Interviewer: The target is the bacterial toxin YoeB: MMEIKELRDDLKLYLKKHNLLKKYNKAKGLFENNPLHPSLNTEILEPKHRLIYSFRIDIQYRAIFLYIDDNEIEIIAITNHYK

The starting antibody Fv, with heavy (HC) and light (LC) chains each numbered sequentially, is: VH: EVQLVESGGGLVQPGGSLRLSCAASGFTLDDYQMNWVRQAPGKGLEWVGEILLVGEFETTHYAESVKGRFTISRDDSKNSLYLQMNSLKTEDTAVYYCARVLSSGPAMDNPDDNKDPWGQGTTVTVSS VL: DIVMTQTPLSLSVTPGQPASISCKSSQSLTLLQGKIALNWVLQKPGQSPQRLIYEASNRDSGVPDRFSGSGSGTDFTLKISRVEAEDVGVYYCMQIMRGLTFGQGTKLEIK

Computed backbone of the complex, before any changes:
């Protein structure tokens, strides 16, 4: 079971500003149950050597994350396009 | 050629402050996770902290031994990384390296992008 | 926090003989899509650390084939099939999943 660390304040504000809190919480629930759930499209981002990953919040937005340990991840960005 | 050059080391009294710089050439810092690593005399390598920018979000993490005292920052216009060290202690005495650390080989045609550059280091001595 | 444990801490080897260094992590370093967050670095006397092996088993450019890395999960090994004088230095395993954590280092010397 994978756990997502509590969001930083800047990320919470971003989700509120873009009306994404409800969608994020749904995606978080799916991710914590199964990181490879098809609707999440979880994938490593380019360049792959940074070991950063993403999962889909909705059609436009993705949560970007790093591992904390083998059972926990940290969200480090929310973006509607990478880079 | 990919290169990192540290500067700003010196002798400082306990409780003092010092700012280290790391100039990067041959690559753009904002594309990479960057690290500060230190090595006390006769000791092994110790991670100090990291900085990463993704979109508009900057993420930093610090070793517990320096948290609250050290701050990593970057200046994209100068392609440079900084380590602000406050409230220095004698146990902070070390050679400080900046480093780009990669999990894989380079994906592209440039052999110098295949390497994890470390700088030559800059020495910080904290003593009375 | 991830703890990296290296054994032995020191090796004294006759030239031409093999060497083996063990590295254990306190938790799995296997990430999604089969990525392995473990590198080996070598610090030669008077020099900065330089990457030797990435993703547990892949030699960096210019690293001789007498060096080989293996392992997955929590257990990793670096082997040198025939030690040469130029191989002296301190070898570190390093996790790169979250920050960097180094093993204690293994000092290789020529006997």
């Amino acid at each position: 079971m994978m756990e997502i660390k509590e969001l930083r304040d800047d990320l919470k504000l971003y989700l509120k500003k873009h009306n994404l809190l409800k969608k994020y919480n749904k995606a978080k629930g799916l991710f914590e149950n199964n990181p490879l759930h098809p609707s999440l499209n979880t994938e490593i981002l380019e360049p792959k050597h940074r070991l950063i990953y993403s999962f889909r919040i909705d059609i436009q937005y993705r949560a970007i994350f790093l591992y904390i340990d083998d059972n926990e991840i940290e969200i480090i960005a929310i973006t509607n396009h990478y880079k | 050629e990919v290169q990192l050059v540290e500067s700003g080391g010196g002798l400082v009294q306990p409780g003092g402050s010092l700012r280290l710089s790391c100039a990067a050439s041959g690559f753009t810092l904002d594309d990479y996770q960057m690290n500060w690593v230190r090595q006390a005399p006769g000791k092994g390598l110790e991670w100090v902290g990291e900085i990463l920018l993704v979109g508009e979000f900057e993420t930093t993490h610090y070793a517990e031994s320096v948290k609250g005292r050290f701050t990593i920052s970057r200046d994209d216009s100068k392609n440079s990384l900084y380590l602000q060290m406050n409230s220095l202690k004698t146990e902070d005495t070390a050679v400080y390296y900046c480093a780009r650390v990669l999990s894989s080989g380079p994906a592209m045609d440039n052999p110098d992008d295949n390497k994890d550059p470390w700088g030559q280091g800059t020495t910080v001595t904290v003593s009375s | 926090d991830i703890v990296m444990t290296q054994t032995p801490l020191s090796l004294s080897v006759t030239p031409g003989q093999p060497a083996s260094i063990s590295c254990k992590s306190s938790q799995s370093l296997t990430l999604l899509q089969g990525k392995i967050a473990l590198n080996w670095v070598l610090q030669k006397p008077g020099q900065s650390p330089q990457r030797l092996i990435y993703e547990a088993s892949n030699r960096d450019s210019g690293v001789p084939d007498r060096f080989s890395g293996s392992g997955s999960g929590t257990d990793f090994t670096l082997k040198i099939s025939r030690v040469e004088a130029e191989d002296v230095g301190v070898y570190y395993c390093m996790q790169i999943m979250r920050g960097l954590t180094f093993g204690q280092g293994t000092k290789l010397e020529i006997k």

Designer: Every structure and binding outcome here comes from prediction, and nothing has been measured.

Interviewer: Would LC L32W be considered an affinity-maturing change?

Designer: No, it sharply erodes predicted affinity. In CDR-L1, LC L32 rests against the target's L36 and Y53, and its backbone hydrogen-bonds to Y53 and Y67. The mutant has no reliable docked structure, perhaps because an indole is too large to fit with that backbone in place.

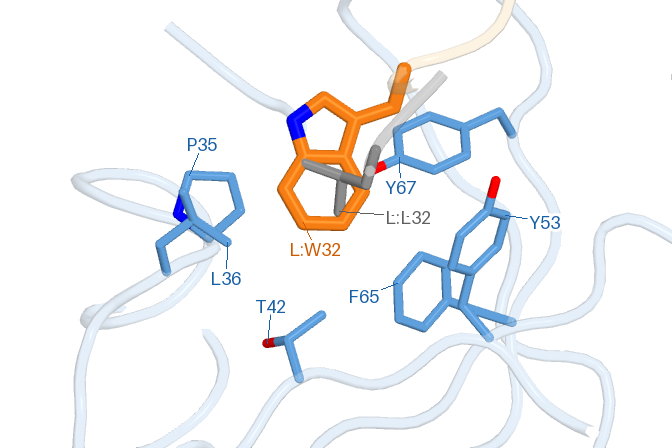
LC L32W is shown with the old side chain gray, the new one orange, and target P35, L36, Y53, F65 and Y67 blue. Throughout, dashed lines are the polar contacts of just the one model drawn; the description keeps to bonds found in a majority of the models.

Interviewer: What happens to binding when the antibody carries LC Q27M?

Designer: Predicted binding deteriorates badly. This CDR-L1 glutamine lies against target D69 and hydrogen-bonds to the backbone of D70. Methionine cannot donate that bond, which may be why the complex becomes uncertain.

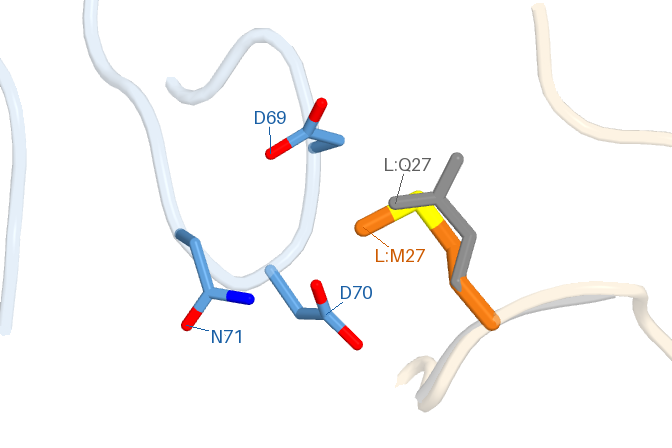
LC Q27M is overlaid on the parent pose beside target D69, D70 and N71.

Interviewer: Does HC Y32S + HC L102P + LC M97L reduce affinity?

Designer: Yes, computed affinity falls steeply. HC Y32 and HC L102 both lean on target H49, and their replacements only graze the target. Neighbouring HC S103 loses its hydrogen bonds to H49, while LC L97 still meets target Y67 and D69. Proline may distort CDR-H3, but no single mutation can be blamed.

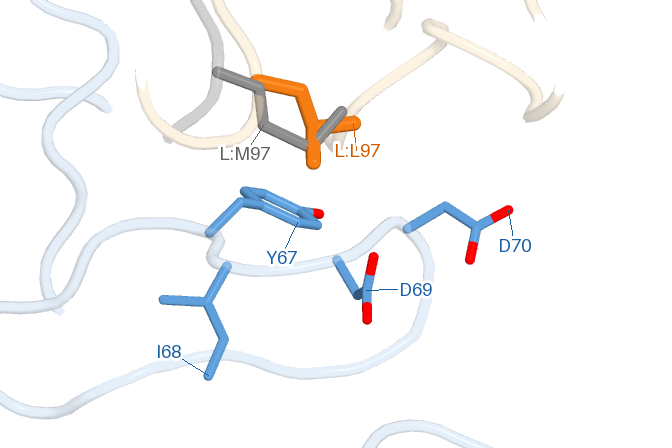
LC M97L is shown with target Y67, I68, D69 and D70.

Interviewer: Would LC L31K mature affinity?

Designer: No, modelled affinity is far lower, with no dependable pose. This CDR-L1 leucine nestles among target L51, Y53 and Y67, where burying a charge is probably costly.

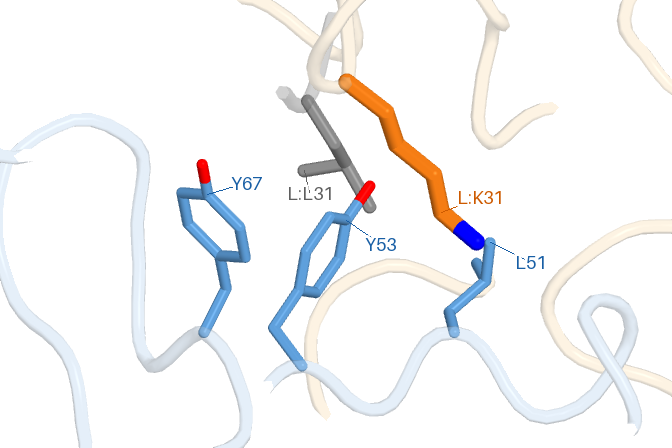
LC L31K is overlaid on the parent pose near target L51, Y53 and Y67.

Interviewer: What happens to binding with HC S104G?

Designer: It is predicted to improve, and this becomes the parent sequence. The CDR-H3 serine touches target H49, which glycine hardly reaches. However, HC Y32 now meets target R50 and HC Q33 hydrogen-bonds to its backbone, although LC Q33 loses a bond to target I44. Glycine's flexibility may let the heavy chain settle around R50.

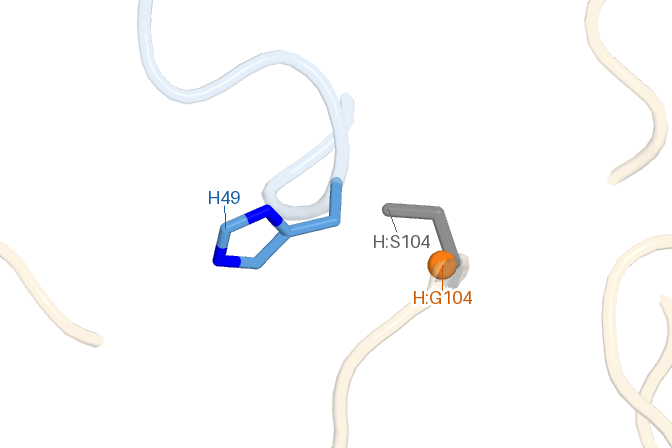
HC S104G is shown beside target H49.

Interviewer: Does LC R98I reduce affinity?

Designer: Yes, greatly, in the prediction, and the docking becomes unreliable. This CDR-L3 arginine contacts target I68 in the parent and also forms a salt bridge with E74 in the starting design. A short, branched, neutral side chain probably suits this acidic area poorly.

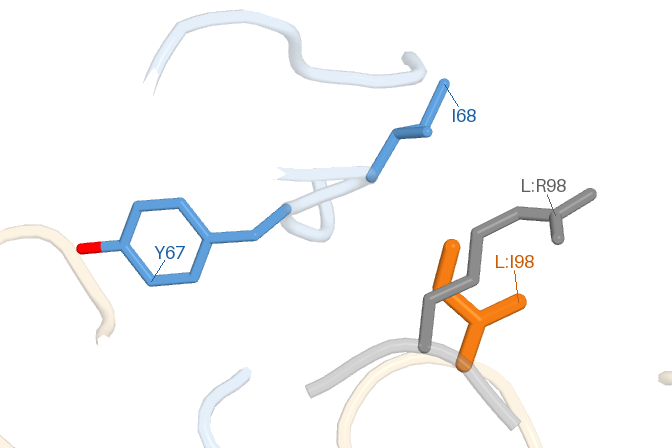
LC R98I is shown with target Y67 and I68.

Interviewer: Would LC A37K count as affinity-maturing?

Designer: No, it severely erodes expected affinity, leaving no convincing pose. This CDR-L1 alanine only brushes target L51, so lost contact explains little. There may be no room for a long, charged side chain.

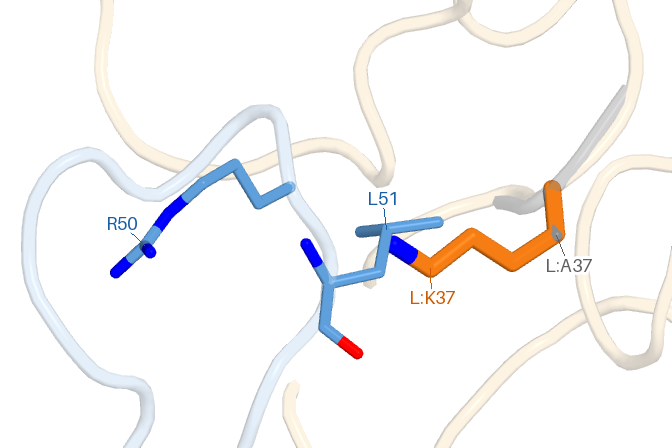
LC A37K is overlaid on the parent pose near target R50 and L51.

Interviewer: How does binding respond to HC F57L?

Designer: Modelled binding becomes much worse, and the antibody's placement is uncertain. The CDR-H2 phenylalanine spans target D10, L11, Y14, A77 and I78. Leucine is also hydrophobic, but presumably cannot cover the same surface as the flat ring.

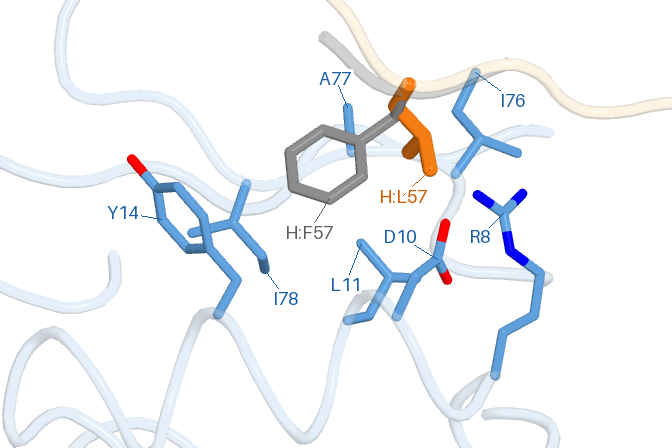
HC F57L is overlaid on the parent pose among target D10, L11, Y14, A77 and I78.

Interviewer: Does HC A107D lower affinity?

Designer: Yes, the predicted loss is large. Both residues sit at the fringe of the interface near target H49. With aspartate, though, HC Y32 and HC Q33 let go of target R50, and HC S103 loses its packing against H49. The charge may act indirectly by rearranging CDR-H3.

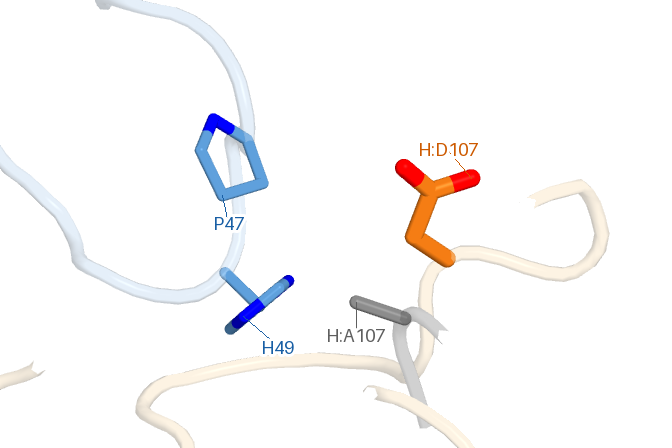
HC A107D is shown with target P47 and H49.

Interviewer: Is LC M97H an affinity-maturing change?

Designer: No, computed affinity drops heavily, and no trustworthy complex emerges. This CDR-L3 methionine lies along target Y67 and D69, a surface that a stiffer, more polar histidine may be unable to follow.

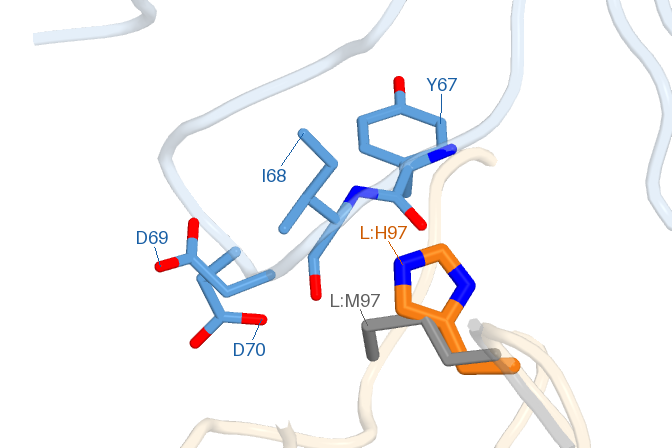
LC M97H is shown beside target Y67, I68, D69 and D70.

Interviewer: What happens with HC T59N + HC L102T + LC S28F?

Designer: Binding is expected to deteriorate greatly. In CDR-H2, HC T59 hydrogen-bonds to target R8 and sits against I76, whereas asparagine loses the bond and only skims I76. HC T102 keeps target H49 but loses R50, and LC F28 preserves the contacts with target D70. Hydrogen bonds from HC H61 to target E74 and from LC L32 to target Y67 also disappear. The mutations' separate effects are unresolved.

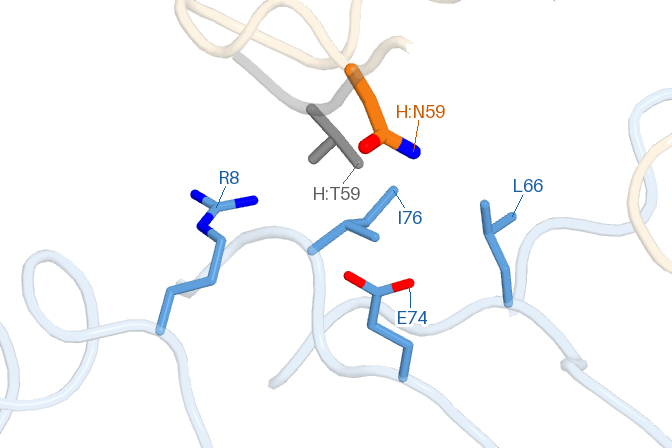
HC T59N is shown with target R8, L66, E74 and I76.

Interviewer: Does LC L32F reduce affinity?

Designer: Yes, by a wide predicted margin. Phenylalanine keeps contact with target P35 and Y53 and adds packing on F65 and Y67, but the backbone hydrogen bond to Y53 is gone. Together with the tryptophan mutant, this suggests that aromatic bulk displaces the loop.

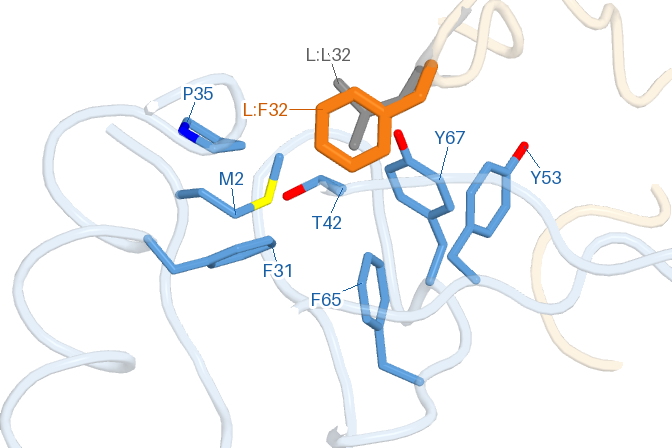
LC L32F is shown among target P35, Y53, F65 and Y67.

Interviewer: Would LC Q33W mature affinity?

Designer: Yes, predicted affinity rises, and this is the new parent sequence. The glutamine makes only glancing contact with target T42, E43 and I44. Tryptophan lies against all of them and reaches L36 and Y53, so this CDR-L1 position apparently has room to bury more surface.

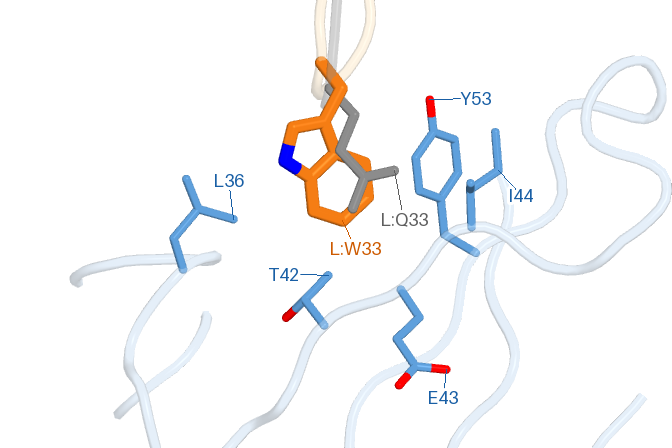
LC Q33W is shown with target L36, T42, E43, I44 and Y53.

Interviewer: What happens to binding with HC Q33H?

Designer: It is predicted to stay about level, so the parent sequence is kept. In CDR-H1, histidine preserves glutamine's hydrogen bond to the backbone of target R50. Both it and HC L52 gain contact with target L66, without evident benefit.

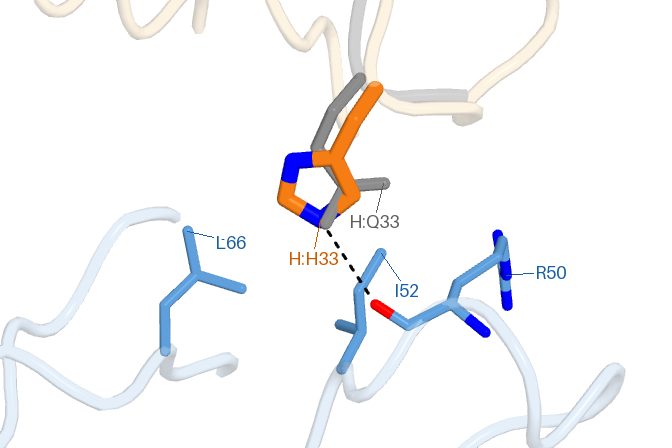
HC Q33H is shown beside target R50, I52 and L66.

Interviewer: Does HC Q33H + HC L102A + LC W33L reduce affinity?

Designer: No, it raises modelled affinity, and all three mutations enter the parent sequence. HC H33 keeps the bond to target R50 and now also rests against it, while HC A102 gives up R50 and retains H49. LC L33 covers target E43, I44 and Y53, a smaller patch than tryptophan does. HC Y32 moves from R50 to H49, and HC D31 loses its bond to R50. Alanine may make room for histidine, which is neutral alone, but the gain can only be assigned to the combination.

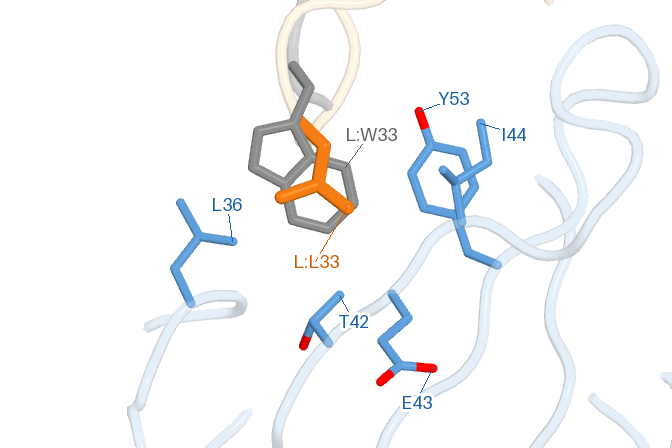
LC W33L is shown with target L36, T42, E43, I44 and Y53.

Interviewer: Would LC M97H be affinity-maturing in this parent?

Designer: No, it again strongly erodes predicted affinity. Methionine touches target Y67, D69 and D70, but histidine keeps only Y67, and LC Q27 loses its bond to D70. New contacts from HC V54 and HC F57 apparently do not compensate.

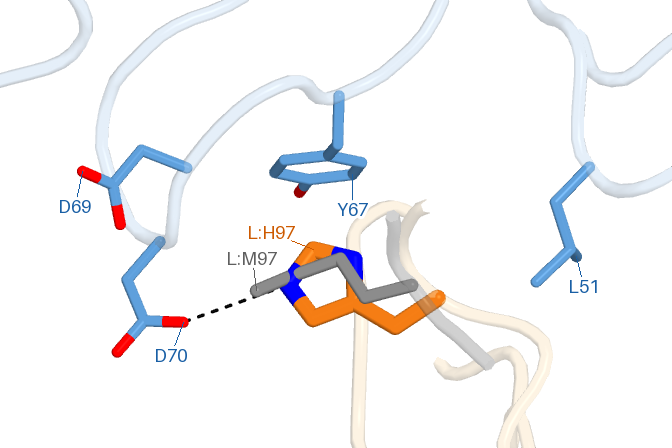
LC M97H is shown near target L51, Y67, D69 and D70.

Interviewer: What happens when the antibody carries HC S103P + LC L31A + LC K35E?

Designer: Computed binding is far poorer, and the pose shifts. HC S103 hydrogen-bonds to the backbone of target H49 through both its backbone and its hydroxyl. Proline, with neither an amide hydrogen nor a hydroxyl, makes no lasting contact. LC A31 keeps target L51 but loses Y67, while LC E35 retains I44 and L51 and adds a bond to Y53. The lost H49 bonds are a plausible cause, though they are not isolated here.

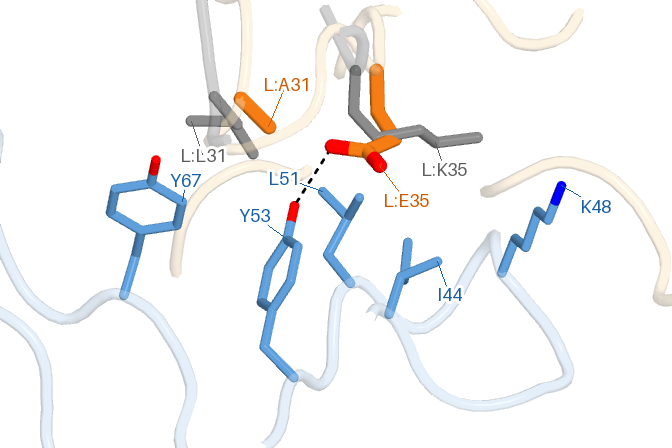
LC K35E and LC L31A are shown with target I44, K48, L51, Y53 and Y67.

Interviewer: Does HC S103A + LC S28R + LC L31F reduce affinity?

Designer: Yes, expected affinity falls a long way, and the antibody shifts. HC A103 touches target L51 but loses the bonds to H49. LC R28 meets target D70 without serine's backbone bond, and LC F31 keeps target Y67 but loses L51. HC H33 also leaves target R50. Several anchors seem to slip together, and any of the mutations could contribute.

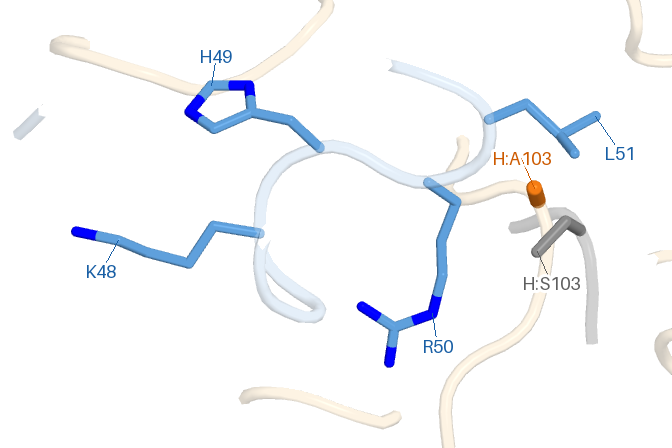
HC S103A is shown beside target K48, H49, R50 and L51.

Interviewer: Which design ranks highest overall?

Designer: The one carrying HC Q33H + HC L102A + HC S104G + LC Q33L. Its predicted binding is far better than that of the starting design, and its interface is confidently modelled: VH: EVQLVESGGGLVQPGGSLRLSCAASGFTLDDYHMNWVRQAPGKGLEWVGEILLVGEFETTHYAESVKGRFTISRDDSKNSLYLQMNSLKTEDTAVYYCARVASGGPAMDNPDDNKDPWGQGTTVTVSS VL: DIVMTQTPLSLSVTPGQPASISCKSSQSLTLLLGKIALNWVLQKPGQSPQRLIYEASNRDSGVPDRFSGSGSGTDFTLKISRVEAEDVGVYYCMQIMRGLTFGQGTKLEIK

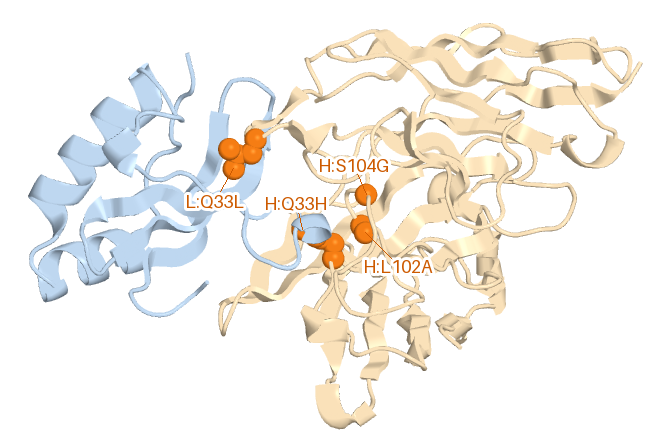
The final complex shows the target in pale blue, the antibody in pale orange, and side chains that differ from the start as orange spheres.

Interviewer: What does YoeB want from a binder?

Designer: Around target H49 and R50, the predictions favor hydrogen bonds to the backbone from HC S103 and from histidine or glutamine at HC 33. Small neighbours suit this region, with glycine at HC 104 and, in combination, alanine at HC 102. Across target I44, L51, Y53 and Y67, they favor leucines at LC 31 and LC 32 and a hydrophobic side chain at LC 33. Along target Y67 to E74, they favor hydrogen-bonding LC Q27, flexible LC M97 and positive LC R98. CDR-H2 does better with the aromatic HC F57, which finally rests on target R8 and I76.

The predictions disfavor aromatic bulk at LC 32, lysine at LC 31 or LC 37, aspartate at HC 107 and histidine at LC 97. Combinations that replace HC S103 or introduce proline into CDR-H3 also fare poorly. Extra packing seems useful only while the hydrogen bonds to target H49, Y53, Y67 and D70 are preserved.